# Tuning a minibinder against a DUF1330 protein

The target is a DUF1330 domain-containing protein from Bacteroidota.

Target sequence: MQLIQIFLPLIEKETKDFARNLYTEIRKELMENFGGITTYTRSPATGLWKEESDKTVKDKIIIYEVMAEDLNRDWWKQYKQNLEEQFQQDEIIIRTWKIDVL

Starting binder sequence: DLKAWFRRKLGDEDGDRFFRLFAMIAGYYILRNVDEDEDAVATAAWREFRRRVANDDFGDYFDDDDEAERLFRAAFRRRFRRYRDFRRRFHQ

The predicted pose of the binder on its target:
Amino acid sequence: MQLIQIFLPLIEKETKDFARNLYTEIRKELMENFGGITTYTRSPATGLWKEESDKTVKDKIIIYEVMAEDLNRDWWKQYKQNLEEQFQQDEIIIRTWKIDVL
Amino acid sequence: DLKAWFRRKLGDEDGDRFFRLFAMIAGYYILRNVDEDEDAVATAAWREFRRRVANDDFGDYFDDDDEAERLFRAAFRRRFRRYRDFRRRFHQ
């Protein structure tokens, strides 16, 4: 199986209320496509400096995590672009690696 | 293009703020209504955008601005069609 983590920006500014609606729809879409989601929203990542995303010094990141039997790279490439447009980010980091679920 | 229009009207900082608002509204409305009529969804998104900006210092800029609405709808339609094509391509 593949474990996939999506690093989303935590929106705390002028669009925070609308961002809640968008996060809800993203969770719903991931549930429909993968049958489950794990969210990591209580420990935002703020000290690691995401150098792989340039000099990105974003205040906080939340993680949405799904599992899939196979990695559809074309689907994820386009979904990543959709997220980048929705959040107006030059890059949204998506990480994946192989796991065994016992 | 809508981002450039916002920047010209509002300056870079406020223009980018308004474009981010557009992007979040569009994302929300498209995700909820992917199977609906694109013009109807664009109208709903445009109304929501106007309601949201009505209490802003620049709210009056959009009350009777046909160019702003036209650019908004064009940008919204491109995103809506791209997302719908994405859904159709990978969802049978």

All structures and binding outcomes here are computed predictions, not measured results.

## Binder helices 2 and 5 at the target's polar side chains

Trial 1, p.Leu31Asp, is strongly disfavored by the calculation. Leu31, on binder helix 2, rests against target Glu25. Aspartate stays there, probably setting two negative charges against each other, and binder Tyr28 and Arg32 lose their packing with that glutamate.

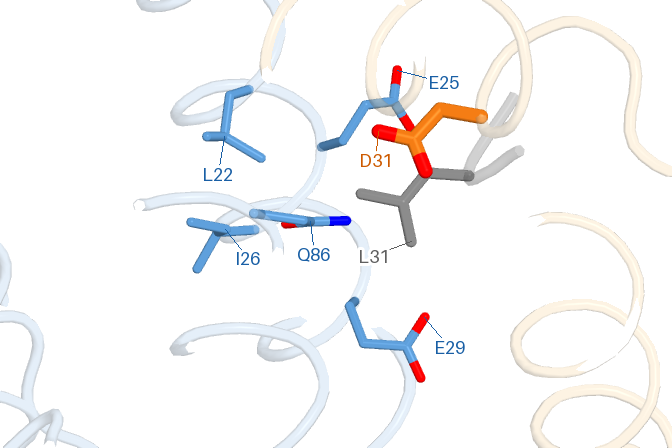
The p.Leu31Asp site, with the old side chain gray, the new one orange, and target residues including Glu25 and Glu29 blue. Here and below, any dashes link polar atoms that lie close in one sampled model; the text counts only contacts that most of the models share.

Trial 2, p.Arg89Ala, leaves predicted binding about the same. This helix 5 arginine only grazes target Gln78, so alanine, which makes no lasting contact, apparently gives up little. The mutation is not kept.

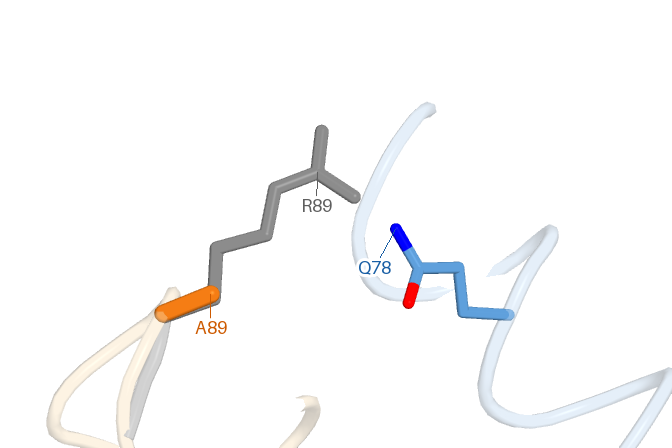
p.Arg89Ala beside target Gln78.

Trial 3, p.Arg82Ala, is predicted to boost binding. It removes a salt bridge from helix 5 to target Glu85 and adds nothing, so the contacts do not explain the gain. This variant becomes the parent sequence, on which further mutations are made.

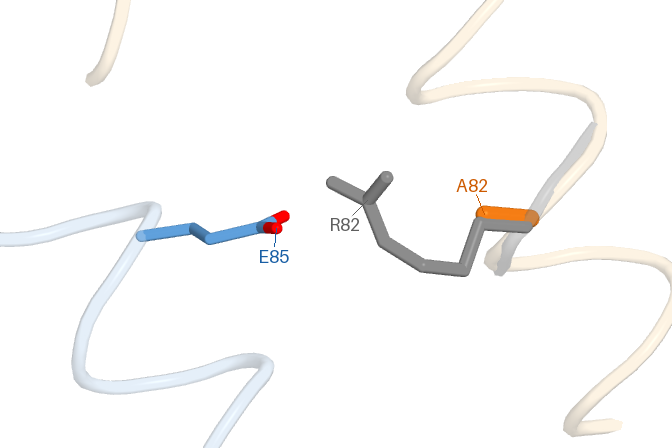
p.Arg82Ala beside target Glu85.

In trial 4, p.Arg79Lys, predicted binding is much weaker. Arg79 on binder helix 5 hydrogen-bonds to the backbone of target Glu85, whereas lysine forms a salt bridge with its side chain. Binder Arg20 also ends up near the like-charged target Lys13. Positive charge alone seems insufficient at position 79.

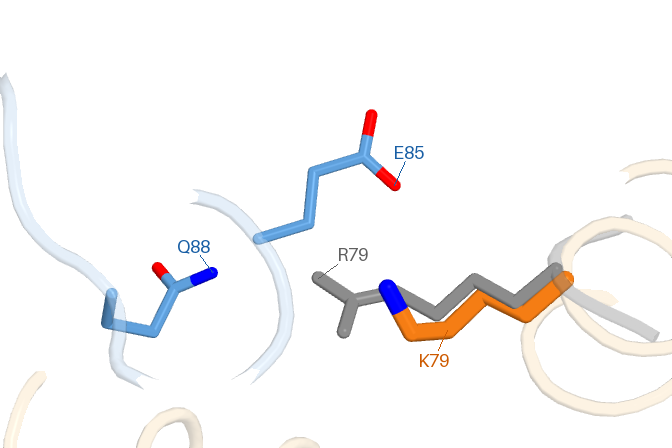
p.Arg79Lys with target Glu85 and Gln88.

Trial 5, p.Arg79Gln, gives a much poorer predicted binder, although glutamine touches and hydrogen-bonds to target Glu85. Since neither a cation nor a neutral donor substitutes, the reach and shape of arginine's guanidinium group may matter.

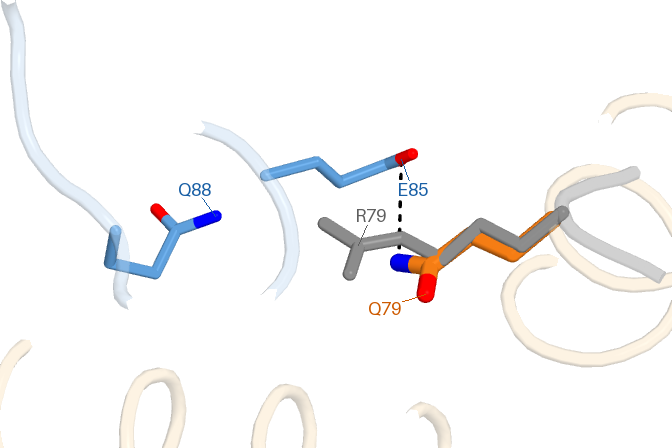
p.Arg79Gln with target Glu85 and Gln88.

Trial 6, p.Leu31Met + p.Arg79Glu + p.Phe90Gln, is far less likely to bind, by the model. The original residues meet target Glu25, Glu85 and the Asp74/Trp75 pair, respectively, but the variant cannot be placed reliably. Repulsion between binder Glu79 and target Glu85 is plausible, though not isolated here.

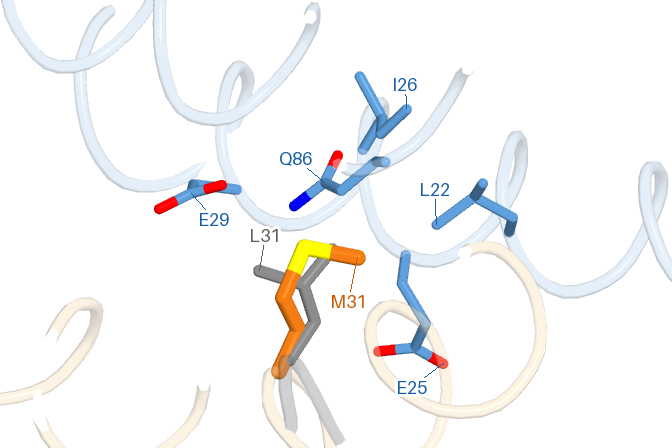
p.Leu31Met, with the variant overlaid on the earlier design's pose, near target Glu25 and Ile26.

## Around target Phe18 and Leu22

Trial 7, p.Met24Val, makes little difference to predicted binding and is set aside. On helix 2, methionine touches target Thr15, Ala19 and Leu22; valine exchanges Thr15 for Phe18. This largely nonpolar patch appears to accept a smaller hydrophobic residue.

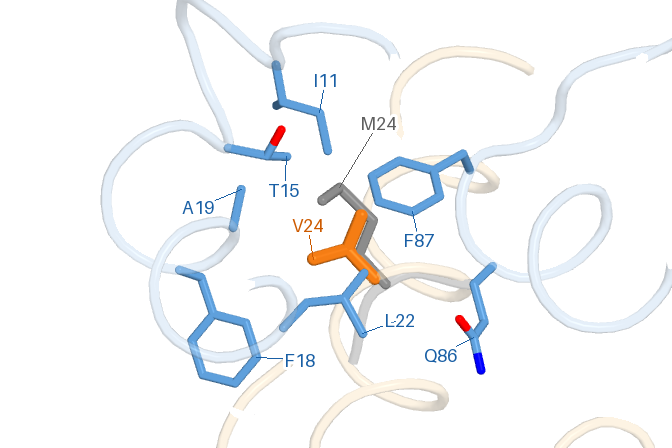
p.Met24Val among target Thr15, Phe18, Ala19 and Leu22.

Trial 8, p.Phe19His + p.Ile25Leu + p.Leu31Val, is predicted to diminish binding sharply. Binder His19 replaces packing against target Gln88 with a hydrogen bond, while Leu25 and Val31 still meet target Phe18 and Glu25. Binder Tyr29 and Tyr83 lose packing against target Phe18 and Glu29, respectively. No single mutation can be blamed.

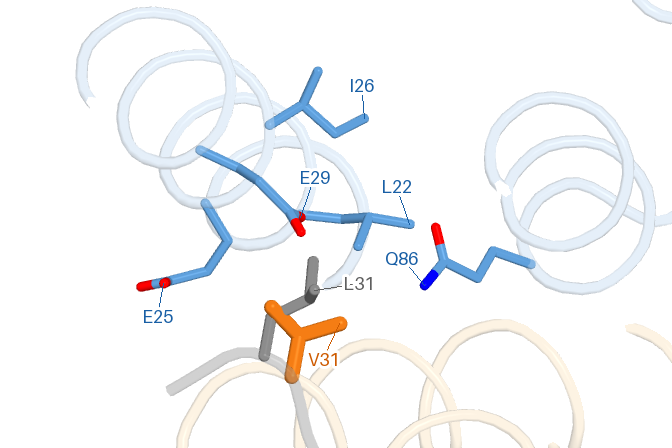
p.Leu31Val near target Leu22, Glu25 and Ile26.

Trial 9, p.Met24Leu + p.Arg52Ala + p.Tyr83Gln, is favored by the calculation. Binder Leu24 keeps target Thr15 and reaches Ile11 instead of Ala19 and Leu22. On binder helix 3, Ala52 gives up a salt bridge to target Asp17 but still touches Phe18. Binder Gln83 hydrogen-bonds to target Asn82 instead of Glu29, which now pairs with binder Arg87. The credit belongs to the set, and all three enter the parent sequence.

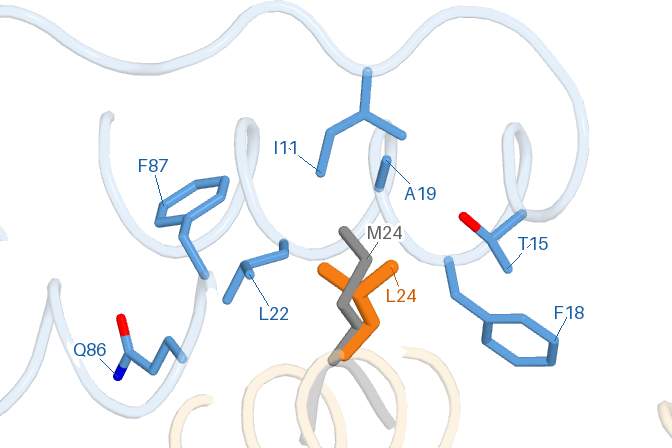
p.Met24Leu among target Ile11, Thr15, Ala19 and Leu22.

## Target Glu85 to Gln88, and the helix bearing Glu25

With trial 10, p.Arg78Tyr, predicted binding is far weaker. In the parent sequence, Arg78 on helix 5 forms a salt bridge with target Glu85. Tyrosine finds no steady partner, and binder Arg79 loses its hydrogen bond to that glutamate's backbone. The two arginines may secure this spot together.

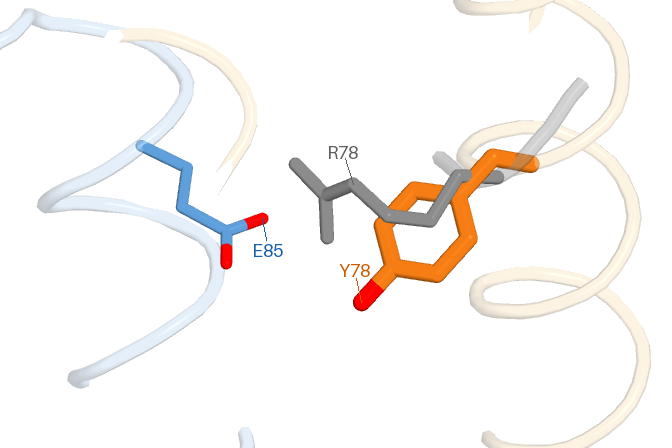
p.Arg78Tyr beside target Glu85.

Trial 11, p.Ala23Ser, is roughly neutral in the calculation and is not adopted. Serine preserves the helix 2 contact with target Gln88 and adds Gln86. Binder Arg79 trades its hydrogen bond to the backbone of target Glu85 for a salt bridge, suggesting that this bond alone does not explain the preference for arginine.

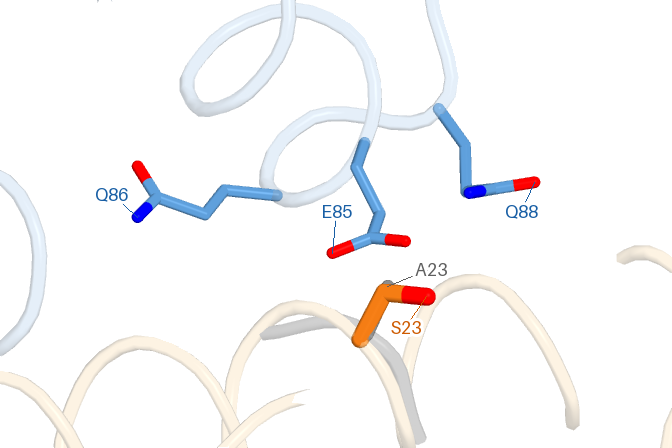
p.Ala23Ser with target Glu85, Gln86 and Gln88.

Trial 12, p.Leu31Phe + p.Glu48Tyr + p.Arg87His, yields a far poorer predicted binder. In the parent sequence, Leu31 touches target Glu25, Glu48 on helix 3 touches target Phe18, and Arg87 pairs with target Glu29. The three new rings may fit badly, but without a dependable pose the contacts cannot tell us.

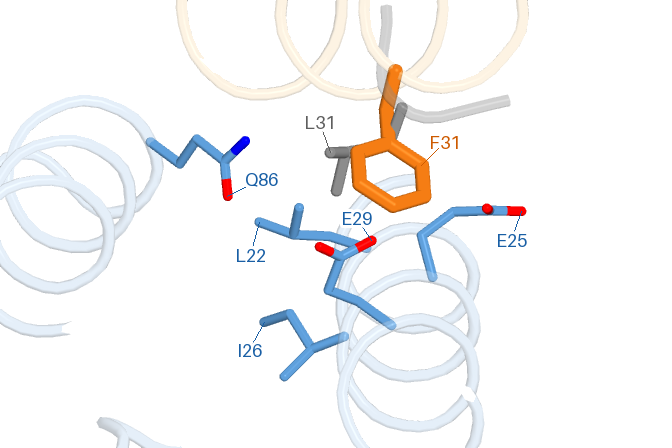
p.Leu31Phe near target Glu25, Ile26 and Glu29.

## The aromatic patches at target Trp75 and Phe18

Trial 13, p.Ala23Ser + p.Phe90Ala + p.His91Asn, is about as likely to bind as the parent sequence, by the model, and is dropped. Binder Ser23 stays against target Gln88. At the end of binder helix 5, Ala90 only brushes target Trp75, where phenylalanine covered both Asp74 and Trp75, and Asn91 loses a hydrogen bond to target Asn33. These terminal contacts look dispensable.

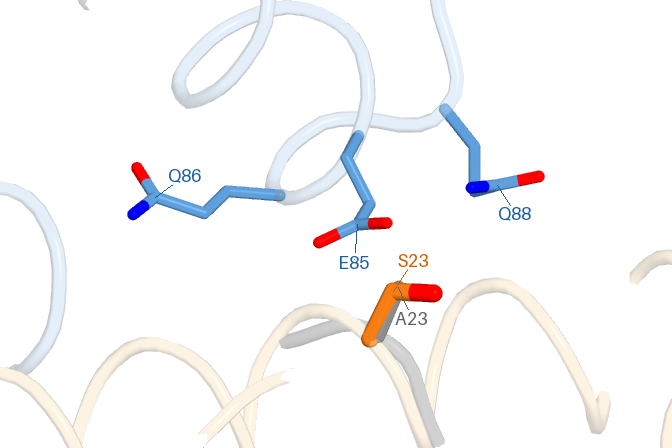
p.Ala23Ser beside target Gln86 and Gln88.

Trial 14, p.Ile25Phe + p.Asn55Asp + p.Phe86Leu, gives stronger predicted binding. Binder Phe25 keeps the contact with target Phe18, now ring against ring, and loop position 55 has no lasting partner on the target before or after. Binder Leu86 still lies against target Trp75, Gln78 and Tyr79, and its backbone gains a hydrogen bond to Trp75.

Binder Tyr28 also picks up target Phe18 and Leu22, and binder Leu31 reaches target Ile26. Better nonpolar packing may outweigh the lost salt bridge between binder Arg87 and target Glu29, though the mutations cannot be separated. All three join the parent sequence.

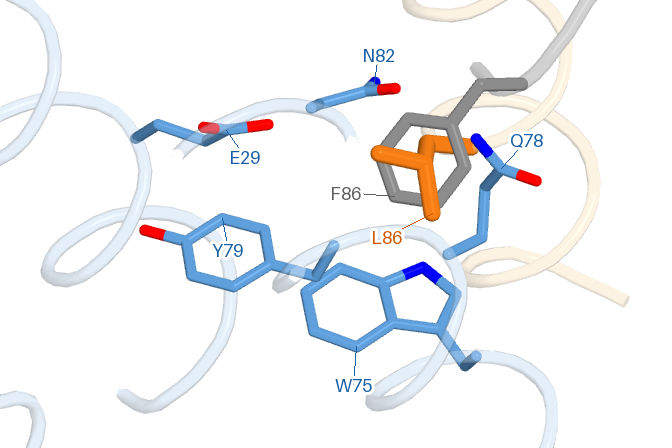
p.Phe86Leu against target Trp75, Gln78 and Tyr79.

Trial 15, p.Ala23Ser + p.Phe25Leu + p.Phe90Ala, hardly shifts predicted binding, so the parent sequence stands. Binder positions 23 and 25 keep their partners, while Ala90 retains target Trp75 but loses Asn33 and Phe34. A ring seems optional at both 25 and 90.

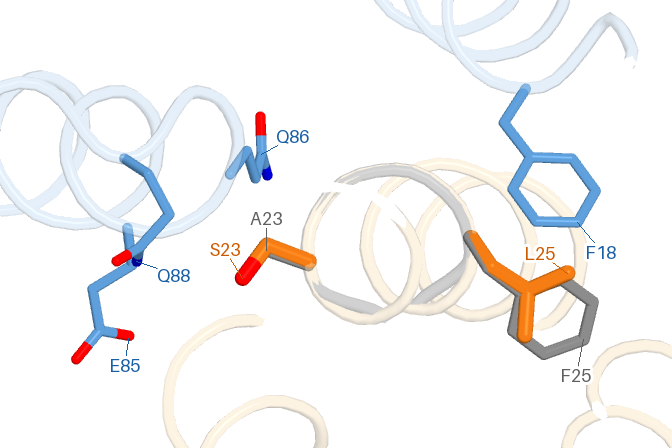
p.Ala23Ser + p.Phe25Leu with target Phe18, Gln86 and Gln88.

## Along the face of binder helix 2

Trial 16, p.Phe19Tyr + p.Phe25His + p.Arg32His, is disfavored by the calculation. Binder Tyr19 and His25 still touch target Gln88 and Phe18, but binder Tyr28 slips off Phe18. Binder His32 offers target Glu25 a hydrogen bond in place of a salt bridge. Either lost charge pairing or added polarity beside target Phe18 could contribute.

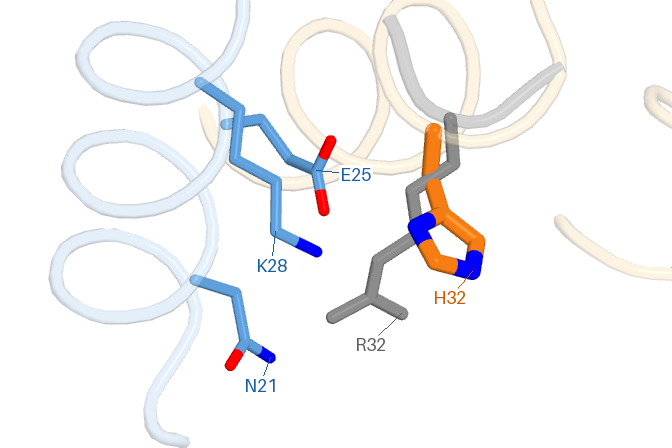
p.Arg32His with target Asn21, Glu25 and Lys28.

In trial 17, p.Phe25Tyr + p.Tyr28Phe + p.Arg89Val, predicted binding is essentially unchanged, and nothing is carried forward. Binder Tyr25 stays on target Phe18, and Val89 settles against target Trp75, which arginine only skimmed. Binder Phe28 loses target Glu25 but keeps Phe18, Asn21 and Leu22, suggesting that the ring matters more than the hydroxyl.

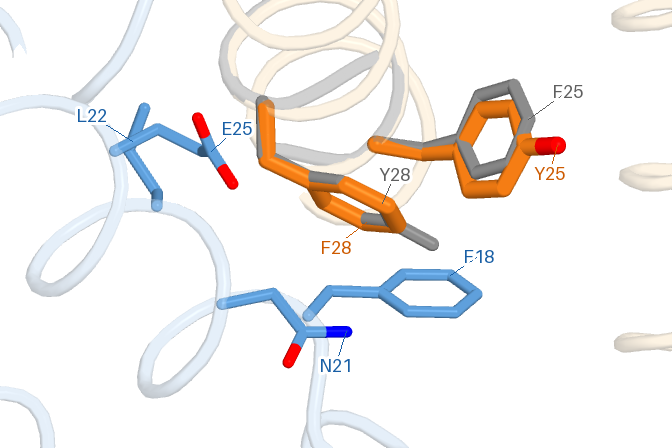
p.Phe25Tyr + p.Tyr28Phe with target Phe18, Asn21, Leu22 and Glu25.

Trial 18, p.Ala23Gln + p.Leu24Ile + p.Val53Thr, is predicted to diminish binding. Binder Ile24 swaps target Thr15 for Leu22, and Thr53 on binder helix 3 loses target Lys16. Binder Gln23 leaves target Gln86 and hydrogen-bonds to the Glu85 backbone, while binder Arg78 and Arg79 lose their bonds to that residue. The longer glutamine may compete with them.

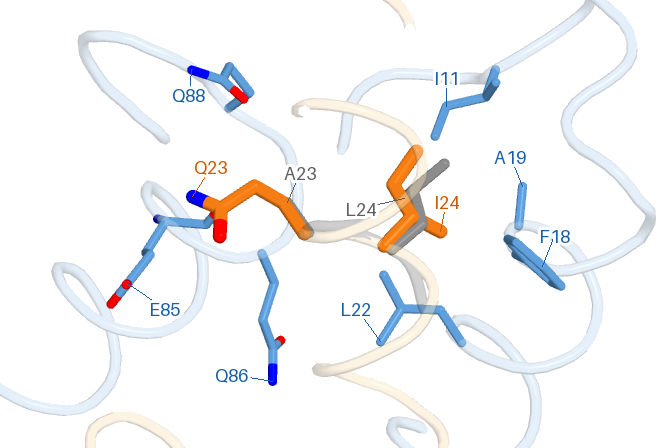
p.Ala23Gln + p.Leu24Ile with target Phe18, Leu22, Glu85 and Gln88.

Trial 19, p.Leu24Phe + p.Phe25Ile + p.Leu31Phe, is much less likely to bind, by the model. Binder Ile25 remains on target Phe18, Phe24 adds target Leu22 and Phe87, and Phe31 adds target Leu22 and Glu29. Yet binder Leu21, Tyr28 and Phe49 lose target Thr15, Leu22 and Phe18, respectively. The bulky rings may gain their contacts by displacing their neighbors.

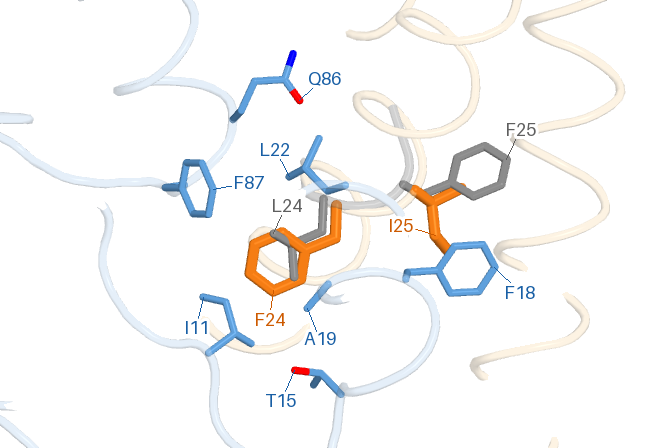
p.Leu24Phe + p.Phe25Ile among target Phe18, Leu22 and Phe87.

## The whole interface

The best design comes from trial 14 and is a far better predicted binder than the start. It carries p.Met24Leu + p.Ile25Phe + p.Arg52Ala + p.Asn55Asp + p.Arg82Ala + p.Tyr83Gln + p.Phe86Leu.

Final binder sequence: DLKAWFRRKLGDEDGDRFFRLFALFAGYYILRNVDEDEDAVATAAWREFRRAVADDDFGDYFDDDDEAERLFRAAFRRRFRAQRDLRRRFHQ

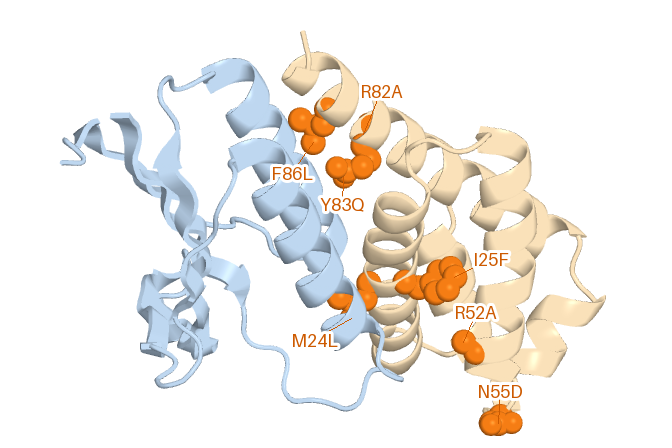
The final complex, with the target pale blue, the binder pale orange, and side chains that differ from the start as orange spheres.

The predictions favor a hydrophobic face on binder helix 2 over the target surface around Phe18 and Leu22. It has a medium aliphatic residue at 24, a largely nonpolar one at 25, an aromatic ring at 28 and leucine at 31. Every variant replacing Leu31 is strongly disfavored, although only aspartate is tested alone. At the edges, alanine or serine suits binder position 23, and Arg32 complements target Glu25.

On binder helix 5, the predictions favor arginines at 78 and 79 facing target Glu85, but alanine over arginine at 82, so not every salt bridge helps. Binder Gln83, hydrogen-bonded to target Glu29 and Asn82, and Leu86, against target Trp75 and Tyr79, are favored as parts of combinations. Binder positions 89 to 91 appear tolerant.

The clearest changes to avoid, by the model, are an acid at binder position 31 and replacement of Arg78 or Arg79. Combined mutations also argue, less directly, against bulky rings at 24 and 31 and a long side chain at 23.